# Editing a minibinder against uroporphyrinogen-III C-methyltransferase

The target is uroporphyrinogen-III C-methyltransferase from the Terrabacteria group, and the binder has 76 residues. All structures and outcomes here come from a predictive model, and real binding could differ.

Target sequence: MGHVTLVGAGPGDPDLITVRGRRCIETADVIVYDHLVNPVMLEWRRDDAELVNVGKMPSHHLATQEQINALLVRLAKQGKRVARLKSGDPFVFGRGGEERQFLLGQGVPCEVVPGVTSAIAGPAAAGIPITHRDYAAQFHVITGHRKQSAKELDWSVIARLEGTVVFLMGMAQLPHIVNELLAHGKSEGTPVAVIQWATRNEQRSTVADLRHIEEAVRLGGLGSPALIVVGGVARLIDPDSPGFMPFRTPDDAAGSRDSGNRRDFGDDGMEICAGQ

Starting design: DEYEDEEELMEKYDAYYEMGLELLKELLEEEGIDIDLDNYAVIIFFQPKKGIFYITLFDNDDDDVDDPLEFVIRPR

Backbone model:
Amino acid sequence: MGHVTLVGAGPGDPDLITVRGRRCIETADVIVYDHLVNPVMLEWRRDDAELVNVGKMPSHHLATQEQINALLVRLAKQGKRVARLKSGDPFVFGRGGEERQFLLGQGVPCEVVPGVTSAIAGPAAAGIPITHRDYAAQFHVITGHRKQSAKELDWSVIARLEGTVVFLMGMAQLPHIVNELLAHGKSEGTPVAVIQWATRNEQRSTVADLRHIEEAVRLGGLGSPALIVVGGVARLIDPDSPGFMPFRTPDDAAGSRDSGNRRDFGDDGMEICAGQ
Amino acid sequence: DEYEDEEELMEKYDAYYEMGLELLKELLEEEGIDIDLDNYAVIIFFQPKKGIFYITLFDNDDDDVDDPLEFVIRPR
């Protein structure tokens, strides 16, 4: 009897995998992965390890969760040491709980190696702390990925949450998220950041208020995969972070040149009046 | 660490999948097996060192995931 390890691969940057996660890759007989996993990690495998892509396939239907579960059981019953790579953390919107329950129910040993969830690492890659003494004593992580048959989120509750709300897998639902937050009383001025491909070379990000974030995303050309950060901390986005794309409303563009940038602040800045 | 060329590595690993898929299509044609691959989840295992493909087909219209079709394709 082999076994399955559900391995948190982290947010994308190979350096953000755990030491234990990397060791699992280095010793596995079979590595089961999808396109969300950074392919650099596959280079750590044994030279005789088998590679299995169960994610997005260019010409075929994706494997269903039931088919992936059955595959993992088959491999373990063949005596294989299976590393099932999951982006982020297996237990944070990764279906790792369901996969583990199924495997254990079939008599397959299953270990879980935690990973750094994009909910934490994504904002950090853009310089955004998800908690902050002045902005957020709490944070909430919500999935934007909903099946058509899934129960609708209670937007009246979500709109009233204090602190930071992070939506994972929410880009297809961004218009709905914005509409529901506004409809349930969230201030139009609430800061929102969107970070695409966080921690990867392709990282792009932008920030606007709730009223304008859809426009900012469109003008910036941002798409999936991305996370959405709602709350005051989003204003802390680092303008020097990789791929940051500033957004200005027409009103901002008309008169904003020096209004928010007093870079000449020597304590005694008054005696250096104007360099003029 | 030099994690450059992620795109090149992605192309490399996608090429293994595409090679396995093309070899499967050739095998099916040679053996006269009439399978519409659009109806299947095509799972391709590739062992890079030996060049062996193990292929498992799950019929998307069949709820019984315990009886997939399986193929082995070895290098010449």
């Amino acid at each position: 009897m082999g076994h399955v390890t559900l391995v948190g691969a982290g947010p994308g940057d190979p350096d953000l995998i755990t030491v234990r996660g990397r060791r699992c890759i280095e010793t596995a007989d079979v590595i089961v992965y999808d396109h969300l996993v950074n392919p650099v990690m596959l280079e750590w495998r044994r030279d005789d390890a088998e590679l299995v892509n169960v994610g997005k396939m260019p010409s075929h239907h994706l494997a269903t969760q039931e088919q992936i579960n059955a595959l993992l059981v088959r491999l373990a019953k063949q005596g294989k040491r299976v590393a099932r790579l999951k982006s982020g953390d297996p237990f944070v919107f990764g279906r790792g709980g369901e996969e583990r329950q199924f495997l254990l129910g079939q008599g397959v040993p299953c270990e879980v190696v935690p990973g750094v969830t994009s909910a934490i690492a994504g904002p950090a890659a853009a310089g955004i702390p998800i908690t902050h003494r002045d902005y957020a004593a709490q944070f909430h992580v919500i999935t934007g990925h909903r099946k058509q048959s899934a129960k609708e989120l209670d937007w009246s509750v979500i709109a009233r949450l204090e602190g930071t709300v992070v939506f994972l897998m929410g880009m297809a639902q961004l218009p709905h998220i914005v509409n529901e937050l506004l409809a349930h009383g969230k201030s139009e001025g609430t800061p929102v950041a969107v970070i695409q491909w966080a921690t990867r070379n392709e990282q792009r990000s932008t920030v606007a208020d709730l009223r304008h974030i859809e426009e900012a995303v469109r003008l910036g050309g941002l798409g999936s995969p991305a996370l959405i950060v709602v709350g005051g901390v989003a204003r802390l986005i680092d303008p020097d972070s990789p791929g940051f794309m500033p957004f200005r409303t027409p009103d901002d563009a008309a008169g904003s040149r020096d209004s928010g940038n007093r870079r000449d602040f020597g304590d005694d800045g008054m005696e250096i009046c104007a360099g003029q | 660490d030099e994690y450059e060329d992620e795109e090149e590595l992605m192309e490399k690993y996608d090429a293994y999948y595409e090679m396995g898929l093309e070899l499967l299509k050739e095998l099916l044609e040679e053996e006269g097996i009439d399978i519409d691959l659009d109806n299947y989840a095509v799972i391709i295992f590739f062992q890079p060192k030996k060049g062996i493909f193990y292929i498992t087909l799950f019929d998307n219209d069949d709820d019984d995931v315990d009886d997939p079709l399986e193929f082995v394709i070895r290098p010449r």

The binder's first helix lies across target P39, V40 and E43, with salt bridges from binder E6 to target R200 and binder K12 to target E43. Its first strand runs beside a target strand, joined by a backbone hydrogen bond between binder F46 and target L51. Binder I43 and F45 both reach L71 on a target helix.

Each trial makes one edit to the reference, the best design so far.

## 1. Y54T

Y54T, in the binder's second strand, is predicted to be beneficial. The tyrosine rests against target E50, which the shorter threonine only grazes. Binder D38 also loses a backbone hydrogen bond to target H61. These losses do not explain the gain, though threonine's β-branched shape may suit the strand. T54 enters the reference.

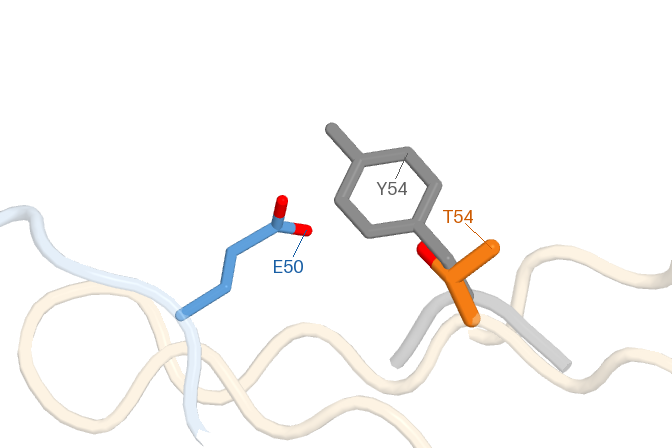
Y54T beside target E50, with the old side chain in gray, the new one in orange and target residues in blue. In every panel, a dashed line is a polar contact in that particular model; a bond that most other predictions lack is treated as absent in the text.

## 2. V42S

For V42S, in the first strand, the prediction is strongly deleterious. Valine lies against target H61 and shares a backbone hydrogen bond with it, whereas serine keeps neither contact and just brushes target H60. Farther along the strand, binder Q47 loses its hydrogen bond to target D48. A small polar residue probably supports this strand less well than a branched hydrophobic one. V42 stays.

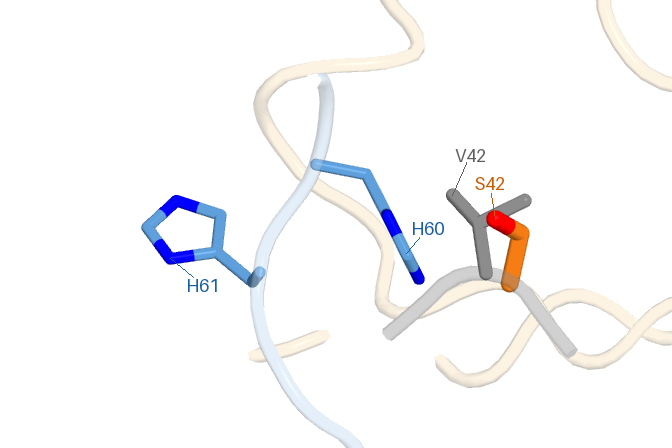
V42S with target H60 and H61.

## 3. P48G

Replacing the loop proline through P48G is predicted to be deleterious. Proline touches target R45, while glycine makes no lasting contact, and new hydrogen bonds from binder Y17 and N60 do not compensate. Glycine may leave the loop after the first strand too flexible. The reference keeps P48.

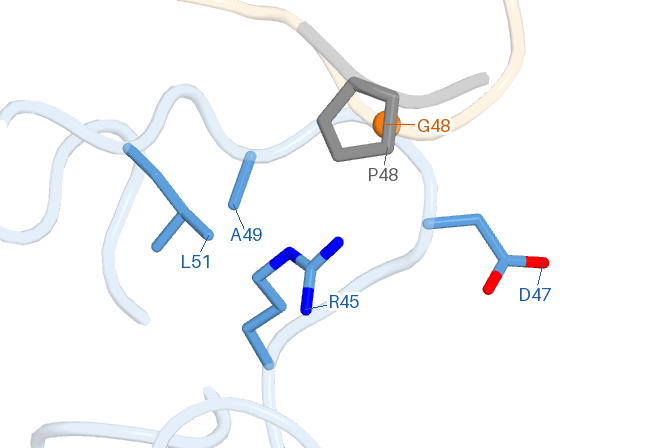
P48G with target R45, D47, A49 and L51.

## 4. F45I

The first-strand edit F45I comes out as beneficial in the prediction. Phenylalanine reaches target V30, V52, L71 and L75; isoleucine stays with the target strand, at E50 and V52. Elsewhere, binder V42 meets target P58, and hydrogen bonds form from binder Y17 to the target K56 backbone and binder N60 to target Q67. The compact, branched side chain may let the strands settle together better despite its shorter reach. I45 joins T54 in the reference.

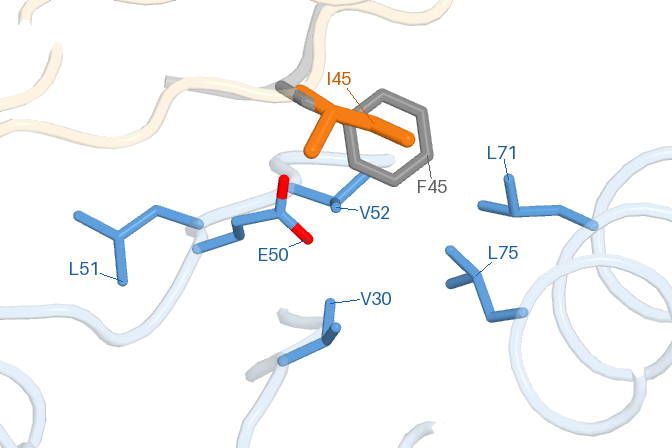
F45I among target V30, E50, L51, V52, L71 and L75.

## 5. E18M

E18M, on the first helix, is predicted to be neutral. Glutamate skims target K56, and methionine skims target P58. Binder Y17 loses its contacts with target K56, while binder I43 gains one with target A63. Position 18 seems too peripheral for its charge to matter much, and E18 is retained.

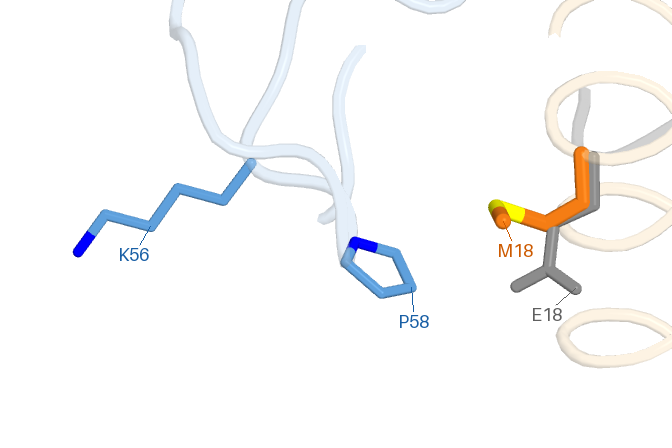
E18M near target K56 and P58.

## 6. Y3P

Near the N terminus, Y3P has a neutral predicted effect. Tyrosine leans on target V40 and W44, whereas proline has no persistent partner. This aromatic contact appears dispensable, but the reference is unchanged.

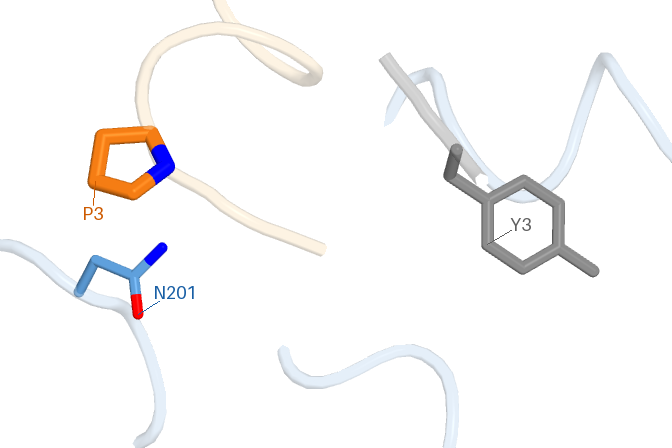
Y3P with target N201, the old binder overlaid on the new pose.

## 7. D38E

The loop edit D38E makes no appreciable difference to the prediction. Aspartate sits at the fringe of target P58 and S59, and glutamate at the fringe of target H61. The longer side chain keeps the charge and finds no firm partner. D38 remains.

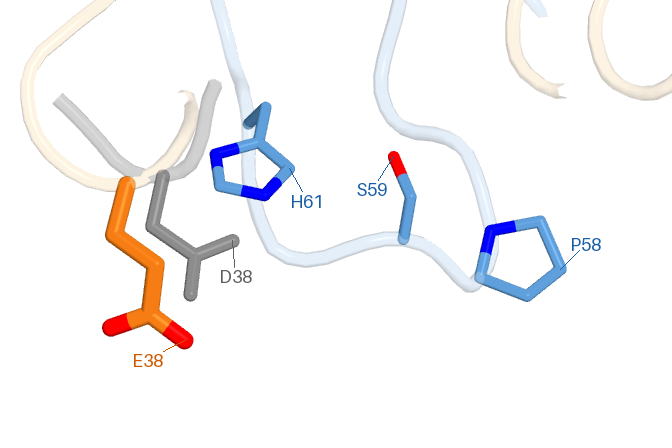
D38E near target P58, S59 and H61.

## 8. F46I

A neutral result is predicted for F46I in the first strand. Both residues make the backbone hydrogen bond to target L51. Isoleucine adds nonpolar contact with that leucine, while binder N60 loses its bond to target Q67. The backbone pairing, which either residue supports, is probably what counts here. The edit is not kept.

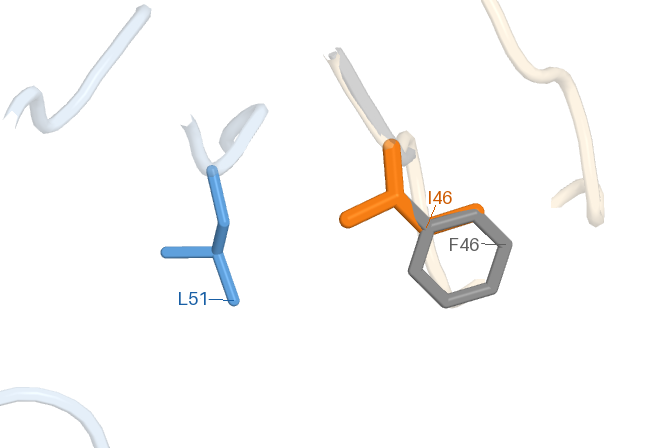
F46I beside target L51.

## 9. I44H

I44H, also in the first strand, is predicted to be deleterious. Both side chains make only glancing contact with target L51, V52 and N53, yet the binder shifts on the target. Binder Y17 loses target K56 and binder V42 loses target P58, while new contacts form with target S59, H60 and A63. Isoleucine may help hold the binder's own fold in a way the more polar histidine cannot. I44 stays.

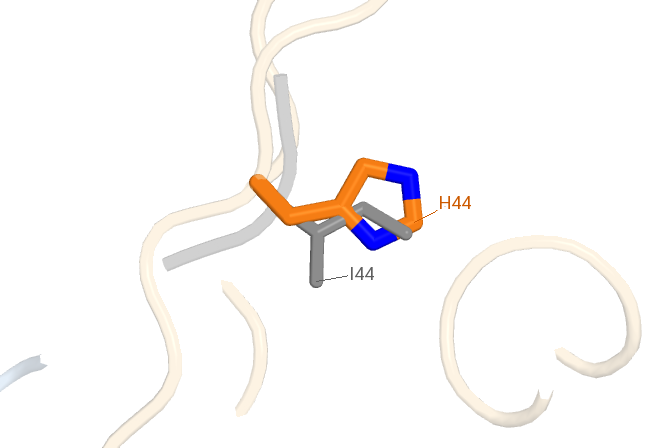
I44H, with no target residue close enough to be drawn.

## 10. I43F

With I43F in the first strand, the predicted effect is beneficial. Isoleucine reaches only target L71. Phenylalanine keeps that contact and adds target V52, V54, M57, A63, Q67 and I68. Binder A41 also meets target Q67, although binder Y17 loses its hydrogen bond to target K56. The ring appears to fill a largely hydrophobic pocket between the target's strand, loop and helix. F43 is carried forward with I45 and T54.

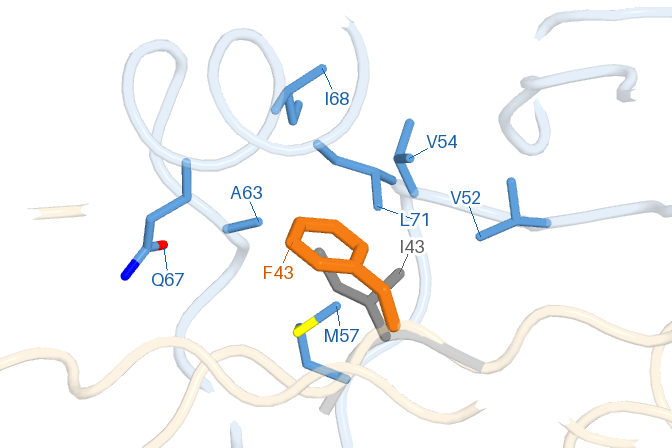
I43F among target V52, V54, M57, A63, Q67, I68 and L71.

## 11. Q47N

Shortening a first-strand amide through Q47N is predicted to be neutral. Asparagine preserves the hydrogen bond to the target D48 backbone and the contact with target E50, giving up only some close contact with D48. Either amide seems adequate, and Q47 is retained.

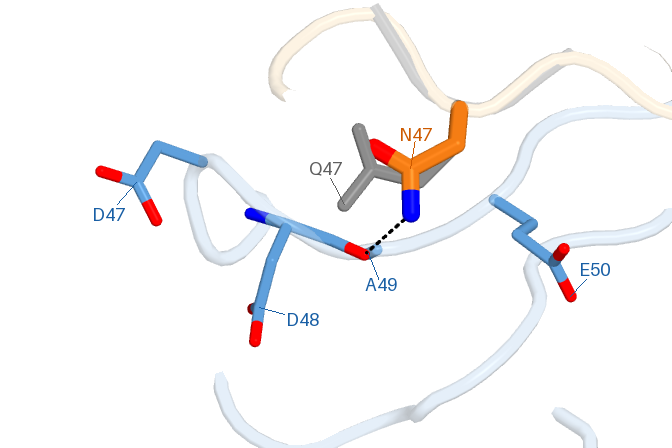
Q47N with target D47, D48, A49 and E50.

## 12. F43V

The prediction for F43V is deleterious. Of the ring's partners, valine retains only target L71, much like the original isoleucine. Binder V42 regains its backbone bond to target H61, but binder Y17, L21 and D38 lose contacts along the target's K56–S59 loop. Both branched residues seem too short to fill the pocket. F43 stays.

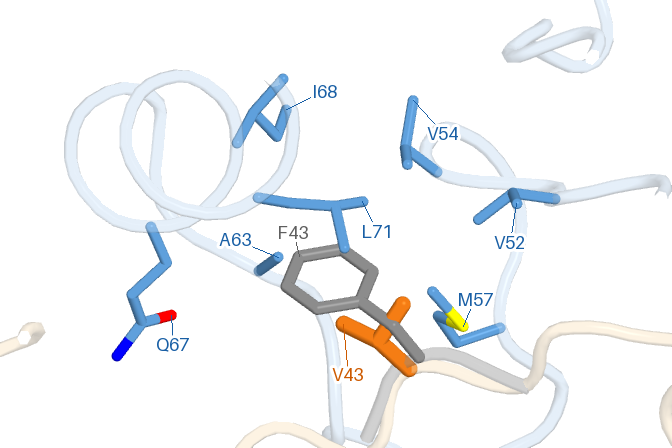
F43V among target V52, V54, M57, A63, Q67, I68 and L71.

## 13. R76N

At the C terminus, R76N is neutral in the prediction. Neither residue holds a contact with the target, so the lost charge probably matters little. Far along the chain, binder Y3 trades target V40 for N201. R76 remains.

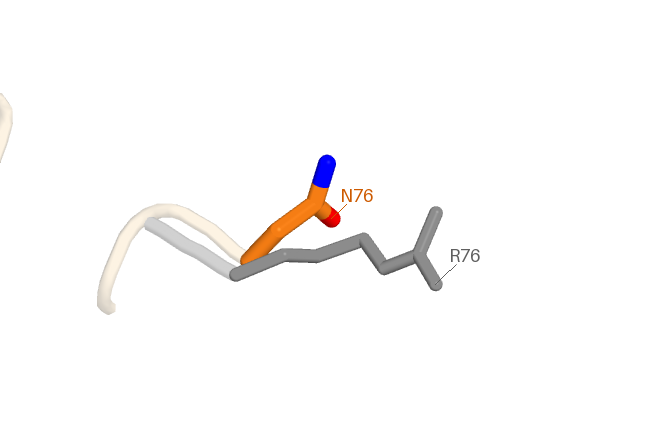
R76N, with no target residue near enough to appear.

## 14. A41S

A41S, in the first strand, leaves the prediction essentially unchanged. Alanine nestles against target A63 and Q67; serine keeps A63 and hydrogen-bonds to Q67. An exposed bond like this may offer little over bonding to water. The reference keeps A41.

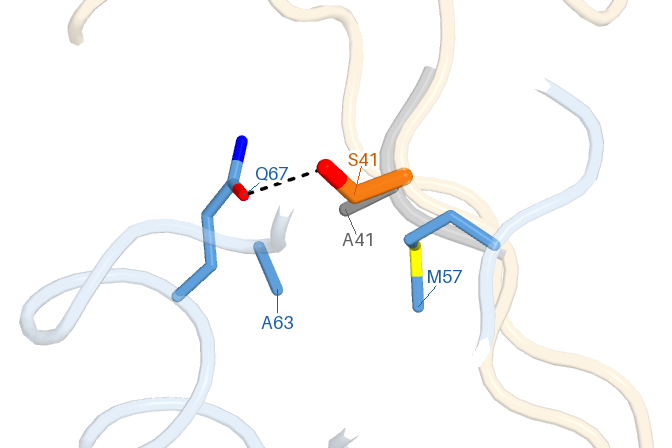
A41S with target M57, A63 and Q67.

## 15. Y17W

The first-helix edit Y17W is predicted to be neutral. Tyrosine lies against target K56 and M57. Tryptophan keeps both, extends to P58 and hydrogen-bonds to the K56 backbone, while binder V65 loses target E66. The smaller ring seems to cover this loop well enough, and Y17 stays.

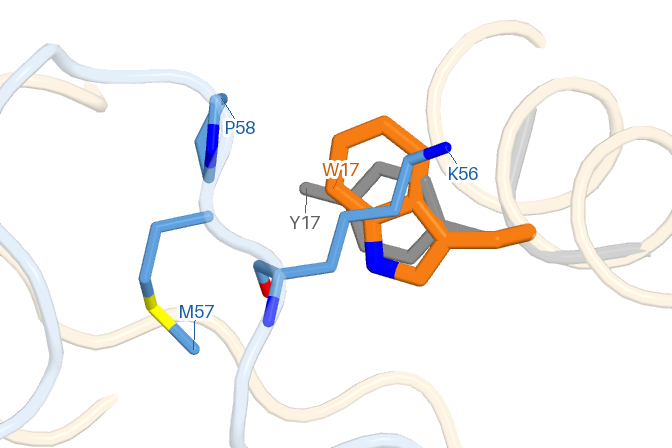
Y17W with target K56, M57 and P58.

## The resulting design

The best design is the one from trial 10, carrying I43F, F45I and Y54T. It is predicted to be far better than the start, and its interface is modelled with confidence.

Final sequence: DEYEDEEELMEKYDAYYEMGLELLKELLEEEGIDIDLDNYAVFIIFQPKKGIFTITLFDNDDDDVDDPLEFVIRPR

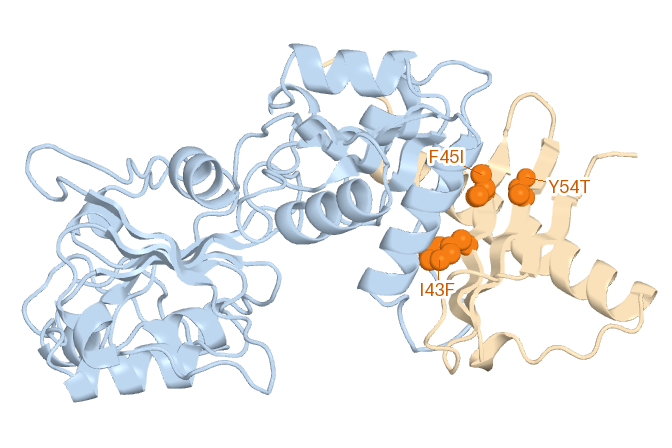
The final complex, with the target in pale blue, the binder in pale orange and the side chains that differ from the start as orange spheres.

## What this target wants

The predictions favor a binder strand that pairs with target L51 through the backbone of position 46, where phenylalanine and isoleucine both serve. Along that strand, they favor an aromatic ring at 43 for the pocket lined by target V52, V54, M57, I68 and L71, and the more compact isoleucine at 45. Valine at 42, isoleucine at 44, proline at 48 and threonine at 54 are preferred to the alternatives tried, perhaps because they support the binder's shape. Either amide suits 47, and alanine or serine suits 41.

On the binder's helix, either tyrosine or tryptophan at 17 covers target K56 and M57. Binder L9, M10 and Y13 lie over target P39, and binder E6, K12, D14 and E70 form salt bridges with target R200, E43, K56 and R74, though none of these positions was varied. Binder positions 3, 18, 38 and 76 tolerate the edits tried.

The predictions disfavor serine at 42 most strongly, along with short branched residues at 43, histidine at 44 and glycine at 48. Extra contacts alone are a poor guide: added bulk helps in the pocket facing 43, while smaller side chains do better at 45 and 54.